User: A glutamate on one helix of my target, a BLUF domain-containing protein from Acetobacteraceae, is surrounded by charged, aliphatic and aromatic side chains from a 72-residue minibinder.

Target sequence: MRKAPLCRLVYVSRSALSGSAAENEREVMQILNASRRNNTRDGITGALLFSEDCFAQVLEGSRAAVEKVFERIQIDERHRGTVVLACDPAPAREFGEWAMAYVGREAAREAHYAQFTRENRAAIASQEVLGLLRGAIARTSAA

Starting binder: SLSESDKEVLKRYAEVIKDLIEKYERRIEASSSEKERERLRVEMLERISDVIAFLALFFGMSYGDVVKAFFN

Here is the predicted structure of the unmutated complex.
Amino acid sequence: MRKAPLCRLVYVSRSALSGSAAENEREVMQILNASRRNNTRDGITGALLFSEDCFAQVLEGSRAAVEKVFERIQIDERHRGTVVLACDPAPAREFGEWAMAYVGREAAREAHYAQFTRENRAAIASQEVLGLLRGAIARTSAA
Amino acid sequence: SLSESDKEVLKRYAEVIKDLIEKYERRIEASSSEKERERLRVEMLERISDVIAFLALFFGMSYGDVVKAFFN
Repeated sequence: MRKAPLCRLVYVSRSALSGSAAENEREVMQILNASRRNNTRDGITGALLFSEDCFAQVLEGSRAAVEKVFERIQIDERHRGTVVLACDPAPAREFGEWAMAYVGREAAREAHYAQFTRENRAAIASQEVLGLLRGAIARTSAA
Repeated sequence: SLSESDKEVLKRYAEVIKDLIEKYERRIEASSSEKERERLRVEMLERISDVIAFLALFFGMSYGDVVKAFFN
């Protein structure tokens, strides 16, 4: 079996959703549904966190596939201030069971845009995002 | 130092930046407030800068070298 090189991209962005909580949740579900279809097609796995003030996301796949998906993410009007925290080769998938796992507001309440975007702290912030995603998904899977 | 596939990525992102500019220019033209137009110009430049910063990280280049690559 041939192993393709993997890339892992981690980013945060400031949410630009301005509706009611119910309206914003519907927008996030729309994002998730589209991401799951596209990621399945393109061999991408990952997770999305949505808190009150930010999105955070991990994408795992080929370098070309990750770049192409992030192209669409960059221009999405539902967020702004996108900061890539890591874009590195990866030895294995960490979120390989999901086209896009989801961590919602109650599990993501500790996630704040300002904490992840401090200068010269991208590697630390990347690990904090990954830790939040791993922990929340483990709790959800146990239910 | 850019491969041919990396140059293709740069060409696609040139279109991304062009599309961002066109979107913001329409919003600016539709605005009746100079304060709102200036806010939109700042936001447009921030989005363009975020794209350039991503490409710099993605290709292992400086921000300035990415800008130069767009101008040839």

Model: That is target E67, which both helix 1 and helix 2 of the binder touch. All structures and binding changes here are computed, and only experiments could confirm them. Each binder mutant is compared with the parent, meaning the best design so far.

User: What does R12->H + F58->E do? R12 forms salt bridges with target E67 and E71, while F58 rests against target R63, E67 and C87 and makes a backbone hydrogen bond to R63.

Model: Predicted binding is much weaker, and no reliable pose emerges. Histidine probably gives up the charge pairing while glutamate brings a like charge toward E67, though their effects cannot be separated.

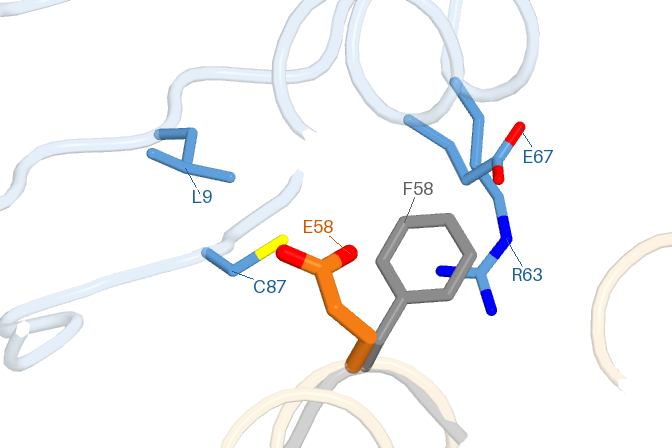
F58->E overlaid on the parent's pose, with the old side chain gray, the new one orange, and target L9, R63, E67 and C87 blue. These views use one predicted model apiece and draw its polar contacts as dashes; only those that persist from model to model count as bonds in the text.

User: How about S5->E + F54->W? S5 has no stable target contact, and F54 lies against target L9, F70 and V84.

Model: This mutant has stronger predicted binding and becomes the parent. W54 keeps those partners and adds target E67, Q74 and C87, although binder Y13 and R47 lose some contacts. The larger ring plausibly fills the patch better. E5 gains no stable partner but may also contribute.

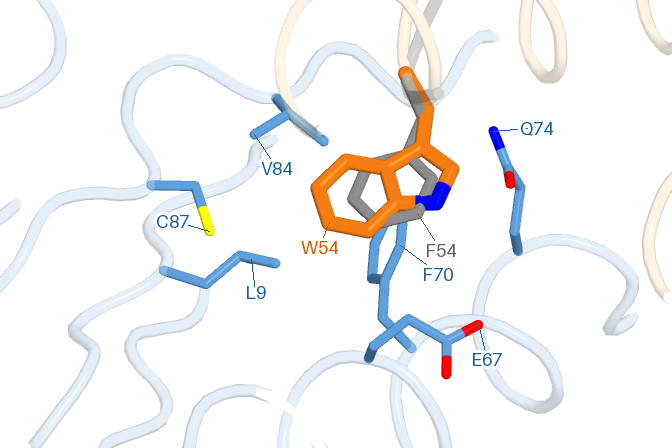
F54->W among target L9, E67, F70, Q74, V84 and C87.

User: And R12->M + Y13->W? R12 pairs with target E67 and E71, and Y13 leans on E71.

Model: Predicted binding becomes far weaker, leaving the binder's placement uncertain. Losing the salt bridges is a likely cause, but the bulk of tryptophan could matter too.

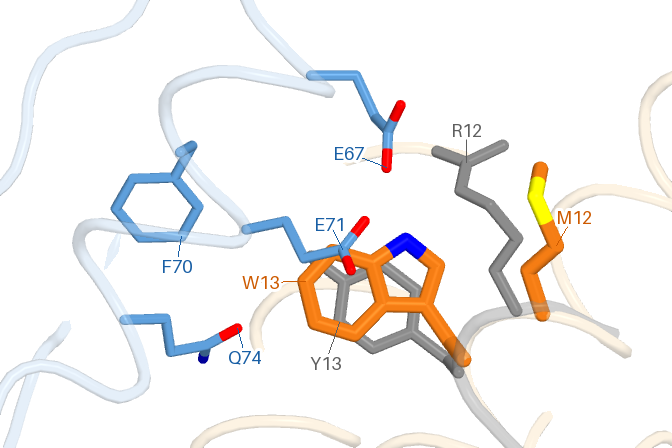
R12->M + Y13->W overlaid on the parent's pose near target E67, F70, E71 and Q74.

User: What happens with W54->F + F58->L? W54 covers the patch around target F70, and F58 touches target R63 and E67.

Model: The pair gives weaker predicted binding. F54 reaches only target L9, F70 and V84, while L58 still touches R63 and E67 but lacks the backbone hydrogen bond. Binder Y13 and L20 gain contacts, apparently too little to offset two smaller side chains.

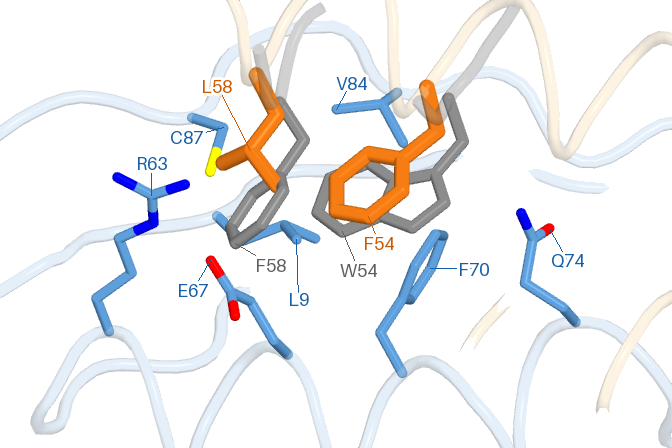
W54->F + F58->L with target L9, R63, E67, F70, Q74, V84 and C87.

User: V9, in helix 1, sits against target E67. What about V9->K?

Model: Binding is predicted to be much weaker, with no dependable pose. Lysine looks complementary to glutamate, but this spot may need a compact, nonpolar side chain.

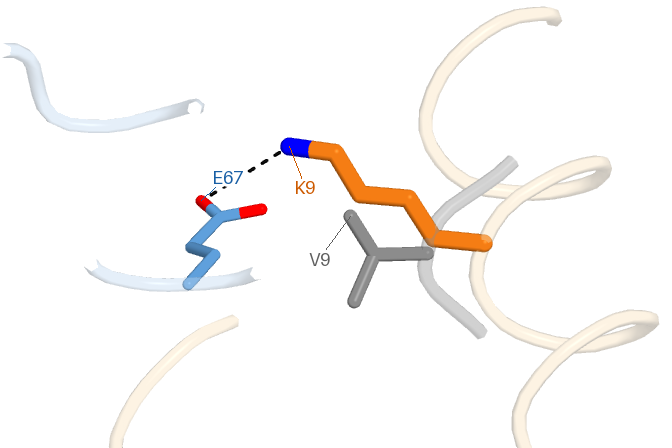
V9->K beside target E67.

User: One turn along, Y13 rests on target E71. What does Y13->R do?

Model: Predicted binding is stronger, and R13 is carried forward. It keeps the E71 contact, forms a salt bridge with target E67 and hydrogen-bonds to target Q74. Binder R12 also settles against E71, and binder R47 reaches the backbone of target D76. A long, positive hydrogen-bond donor seems well matched to this acidic helix.

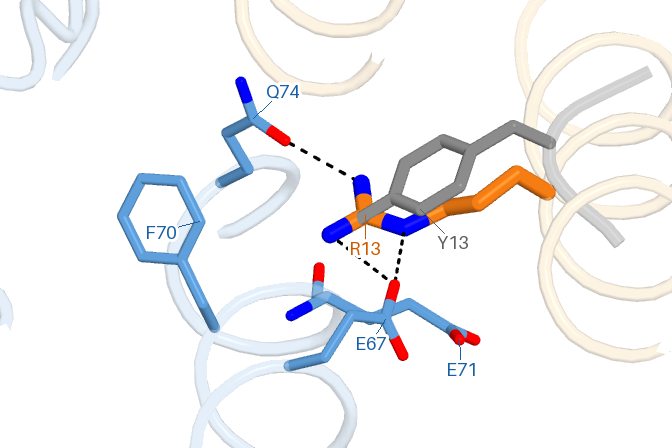
Y13->R with target E67, F70, E71 and Q74.

User: How does V9->E + R47->N fare? V9 touches target E67, and R47 hydrogen-bonds to the target backbone at Q74, D76 and H79.

Model: Its predicted binding is far weaker, and the complex has no trustworthy arrangement. Glutamate may repel E67, and asparagine may be too short to span those backbone groups. Either could be responsible.

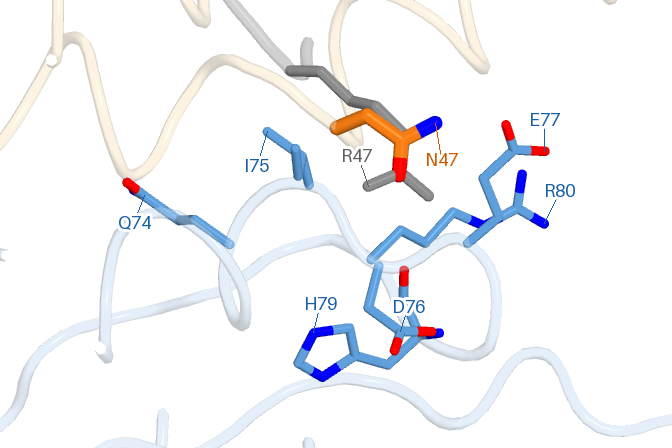
R47->N overlaid on the parent's pose near target Q74, D76, H79 and R80.

User: K23, in helix 1, makes a salt bridge with target E77. What about K23->L?

Model: That makes predicted binding much weaker. L23 only grazes E77, and binder R12 no longer nestles against target E71. The likely cost is the lost charge pair with the target's loop.

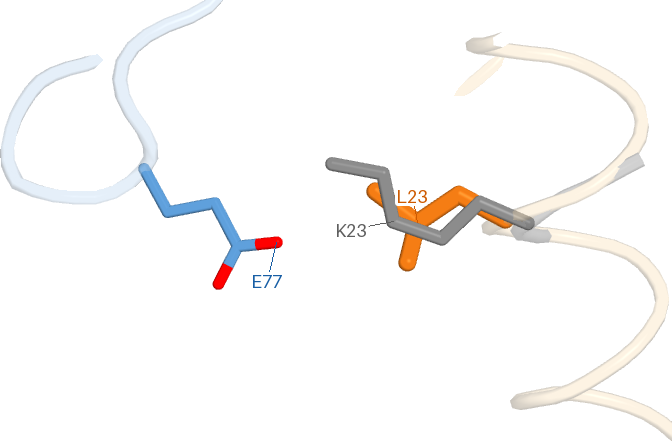
K23->L beside target E77.

User: And D6->N + D50->V? In this parent, D6 forms a salt bridge with target R63, and D50 has a backbone hydrogen bond to target Q74.

Model: Much weaker binding is predicted, without a settled pose. Asparagine removes the charge facing R63, and valine may suit the polar surroundings or the helix poorly, but neither mutation is seen alone.

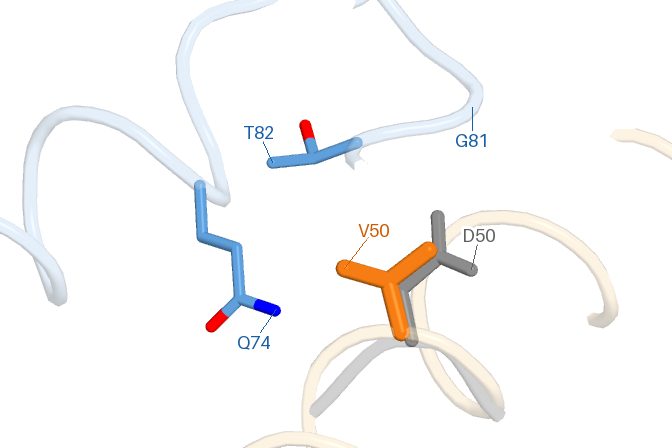
D50->V overlaid on the parent's pose near target Q74, G81 and T82.

User: E46, in helix 2, only brushes target R80 and G81. What does E46->N do?

Model: Predicted binding is far weaker, and the binder cannot be placed reliably. Such light contacts do not explain so large a loss.

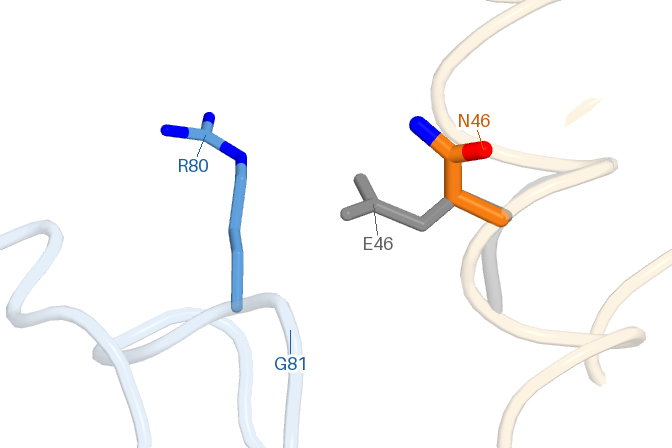
E46->N near target R80 and G81.

User: What about E46->L at the same spot?

Model: Again, predicted binding is much weaker. L46 has no lasting contact with the target. Since polar and nonpolar replacements both lose, the negative charge may matter, perhaps through attraction to nearby target arginines.

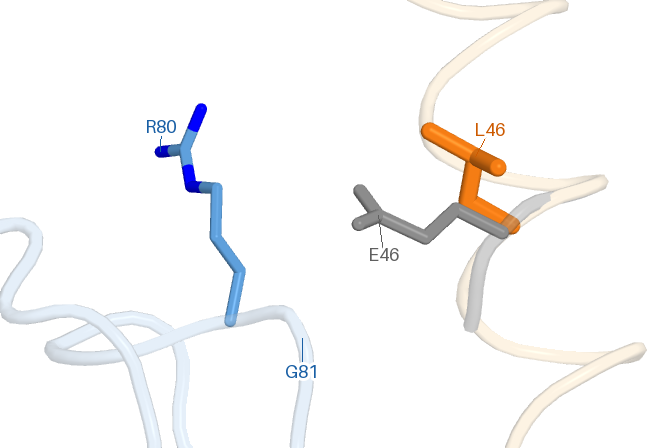
E46->L near target R80 and G81.

User: E5, early in helix 1, has no stable target partner. How does E5->G fare?

Model: It weakens predicted binding. G5 has no partner either, so contacts offer no explanation, though glycine's flexibility could loosen the helix.

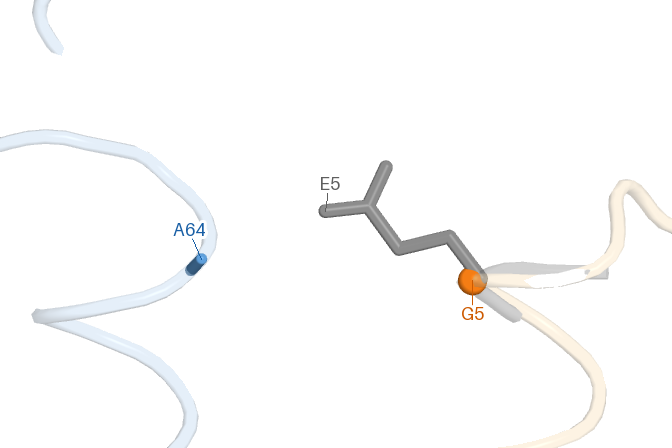
E5->G with target A64.

User: F59, in helix 2, grazes target R63. What happens with F59->Y?

Model: Predicted binding comes out weaker. Y59 still hardly meets R63. Binder V16 and F58 gain contacts with target I75 and C87, respectively, but binder D6 loses its salt bridge to R63 and binder R12 its packing against target E71. The added hydroxyl may shift the interface unfavorably.

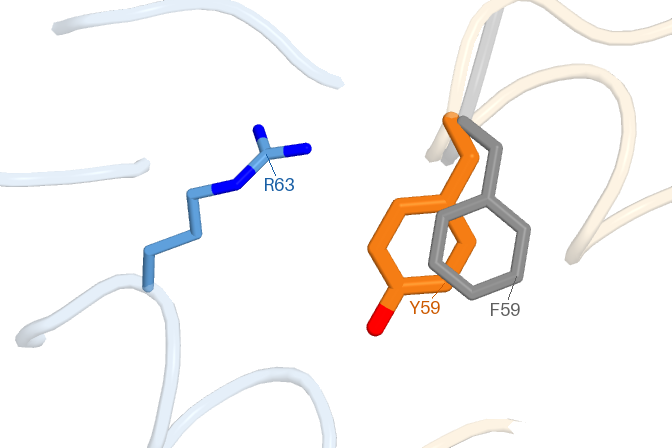
F59->Y beside target R63.

User: And R47->D? R47 holds the target backbone at Q74, D76 and H79.

Model: The mutant has far weaker predicted binding and no credible pose. A short, negative aspartate cannot donate hydrogen bonds to backbone carbonyls, and it probably repels target D76 and E77 as well.

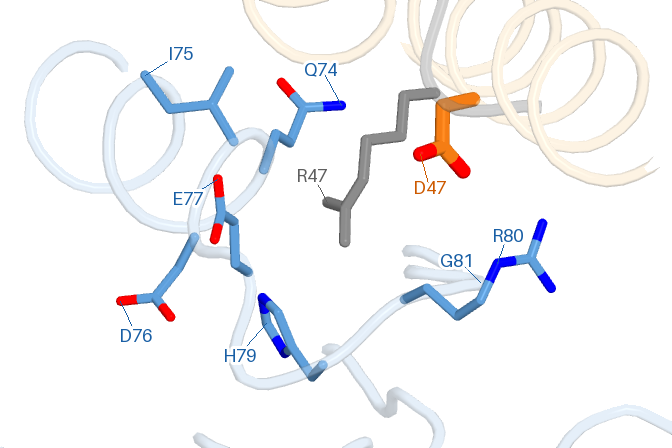
R47->D near target Q74, D76, E77, H79 and R80.

User: V51, in helix 2, scarcely reaches target Q74. What does V51->M do?

Model: It strengthens predicted binding, making this mutant the parent. M51 lies against Q74, and binder D50 now touches target G81, although binder R12 loses its packing against target E71. Methionine's extra length likely closes a gap that valine leaves.

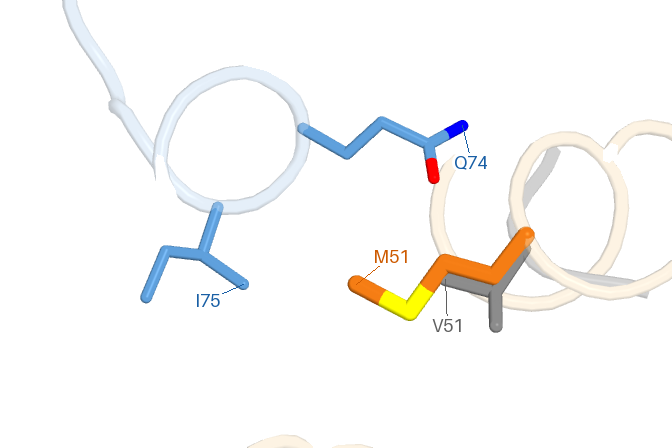
V51->M with target Q74 and I75.

User: What about R12->T + R13->H? Both arginines now pair with target E67 and E71, and R13 also hydrogen-bonds to target Q74.

Model: Predicted binding turns much weaker, with no well-defined pose. Two shorter, largely neutral side chains presumably leave the glutamates without partners, though each one's share is unknown.

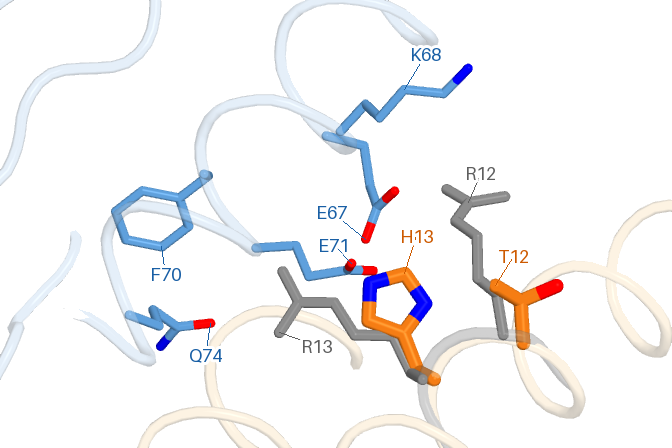
R12->T + R13->H overlaid on the parent's pose near target E67, K68, E71 and Q74.

User: L57, in helix 2, rests on target V84. How does L57->Y fare?

Model: Weaker binding is predicted. Y57 keeps V84, touches target C87 and hydrogen-bonds to its backbone, while binder R47 gains target R80. However, binder D6 loses its salt bridge with target R63, so fitting the ring may cost more than the new contacts return.

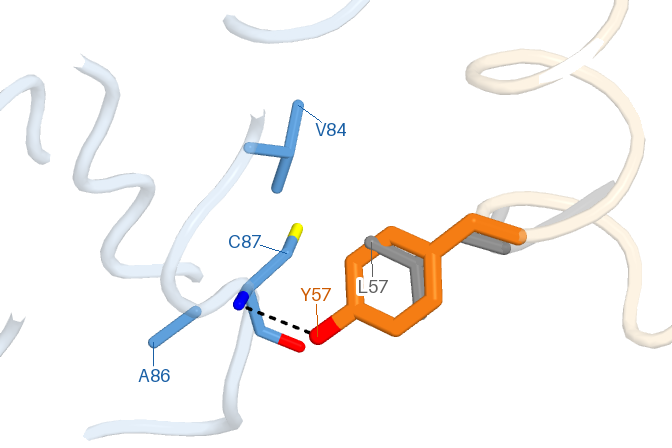
L57->Y with target V84, A86 and C87.

User: Which design is best overall, and what does this target want?

Model: The best carries S5->E + Y13->R + V51->M + F54->W, and its predicted binding is much stronger than the starting binder's.

Final binder: SLSEEDKEVLKRRAEVIKDLIEKYERRIEASSSEKERERLRVEMLERISDMIAWLALFFGMSYGDVVKAFFN

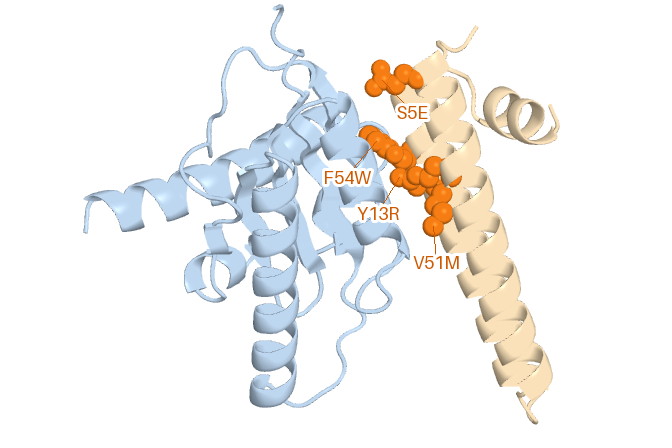
The final complex, with the target pale blue, the binder pale orange and side chains that differ from the start as orange spheres.

On binder helix 1, the predictions favor arginines at 12 and 13 facing target E67 and E71, with compact valine at 9 and probably aspartate at 6 for target R63. Lysine is preferred over leucine at 23, although binder R27 is the partner of target E77 in the final model.

On helix 2, they favor tryptophan at 54 over target L9, F70 and V84, flanked by binder L57 and F58, and methionine at 51 against target Q74. Binder R47 and D50 supply hydrogen bonds to the backbone of the target's loop. Glutamate is preferred at 46, where the final model shows a salt bridge with target R14.

The predictions argue against a charge at 9, short replacements for the interface arginines, a neutral residue at 46, glycine at 5 and tyrosine at 57 or 59, even when a mutation adds contacts.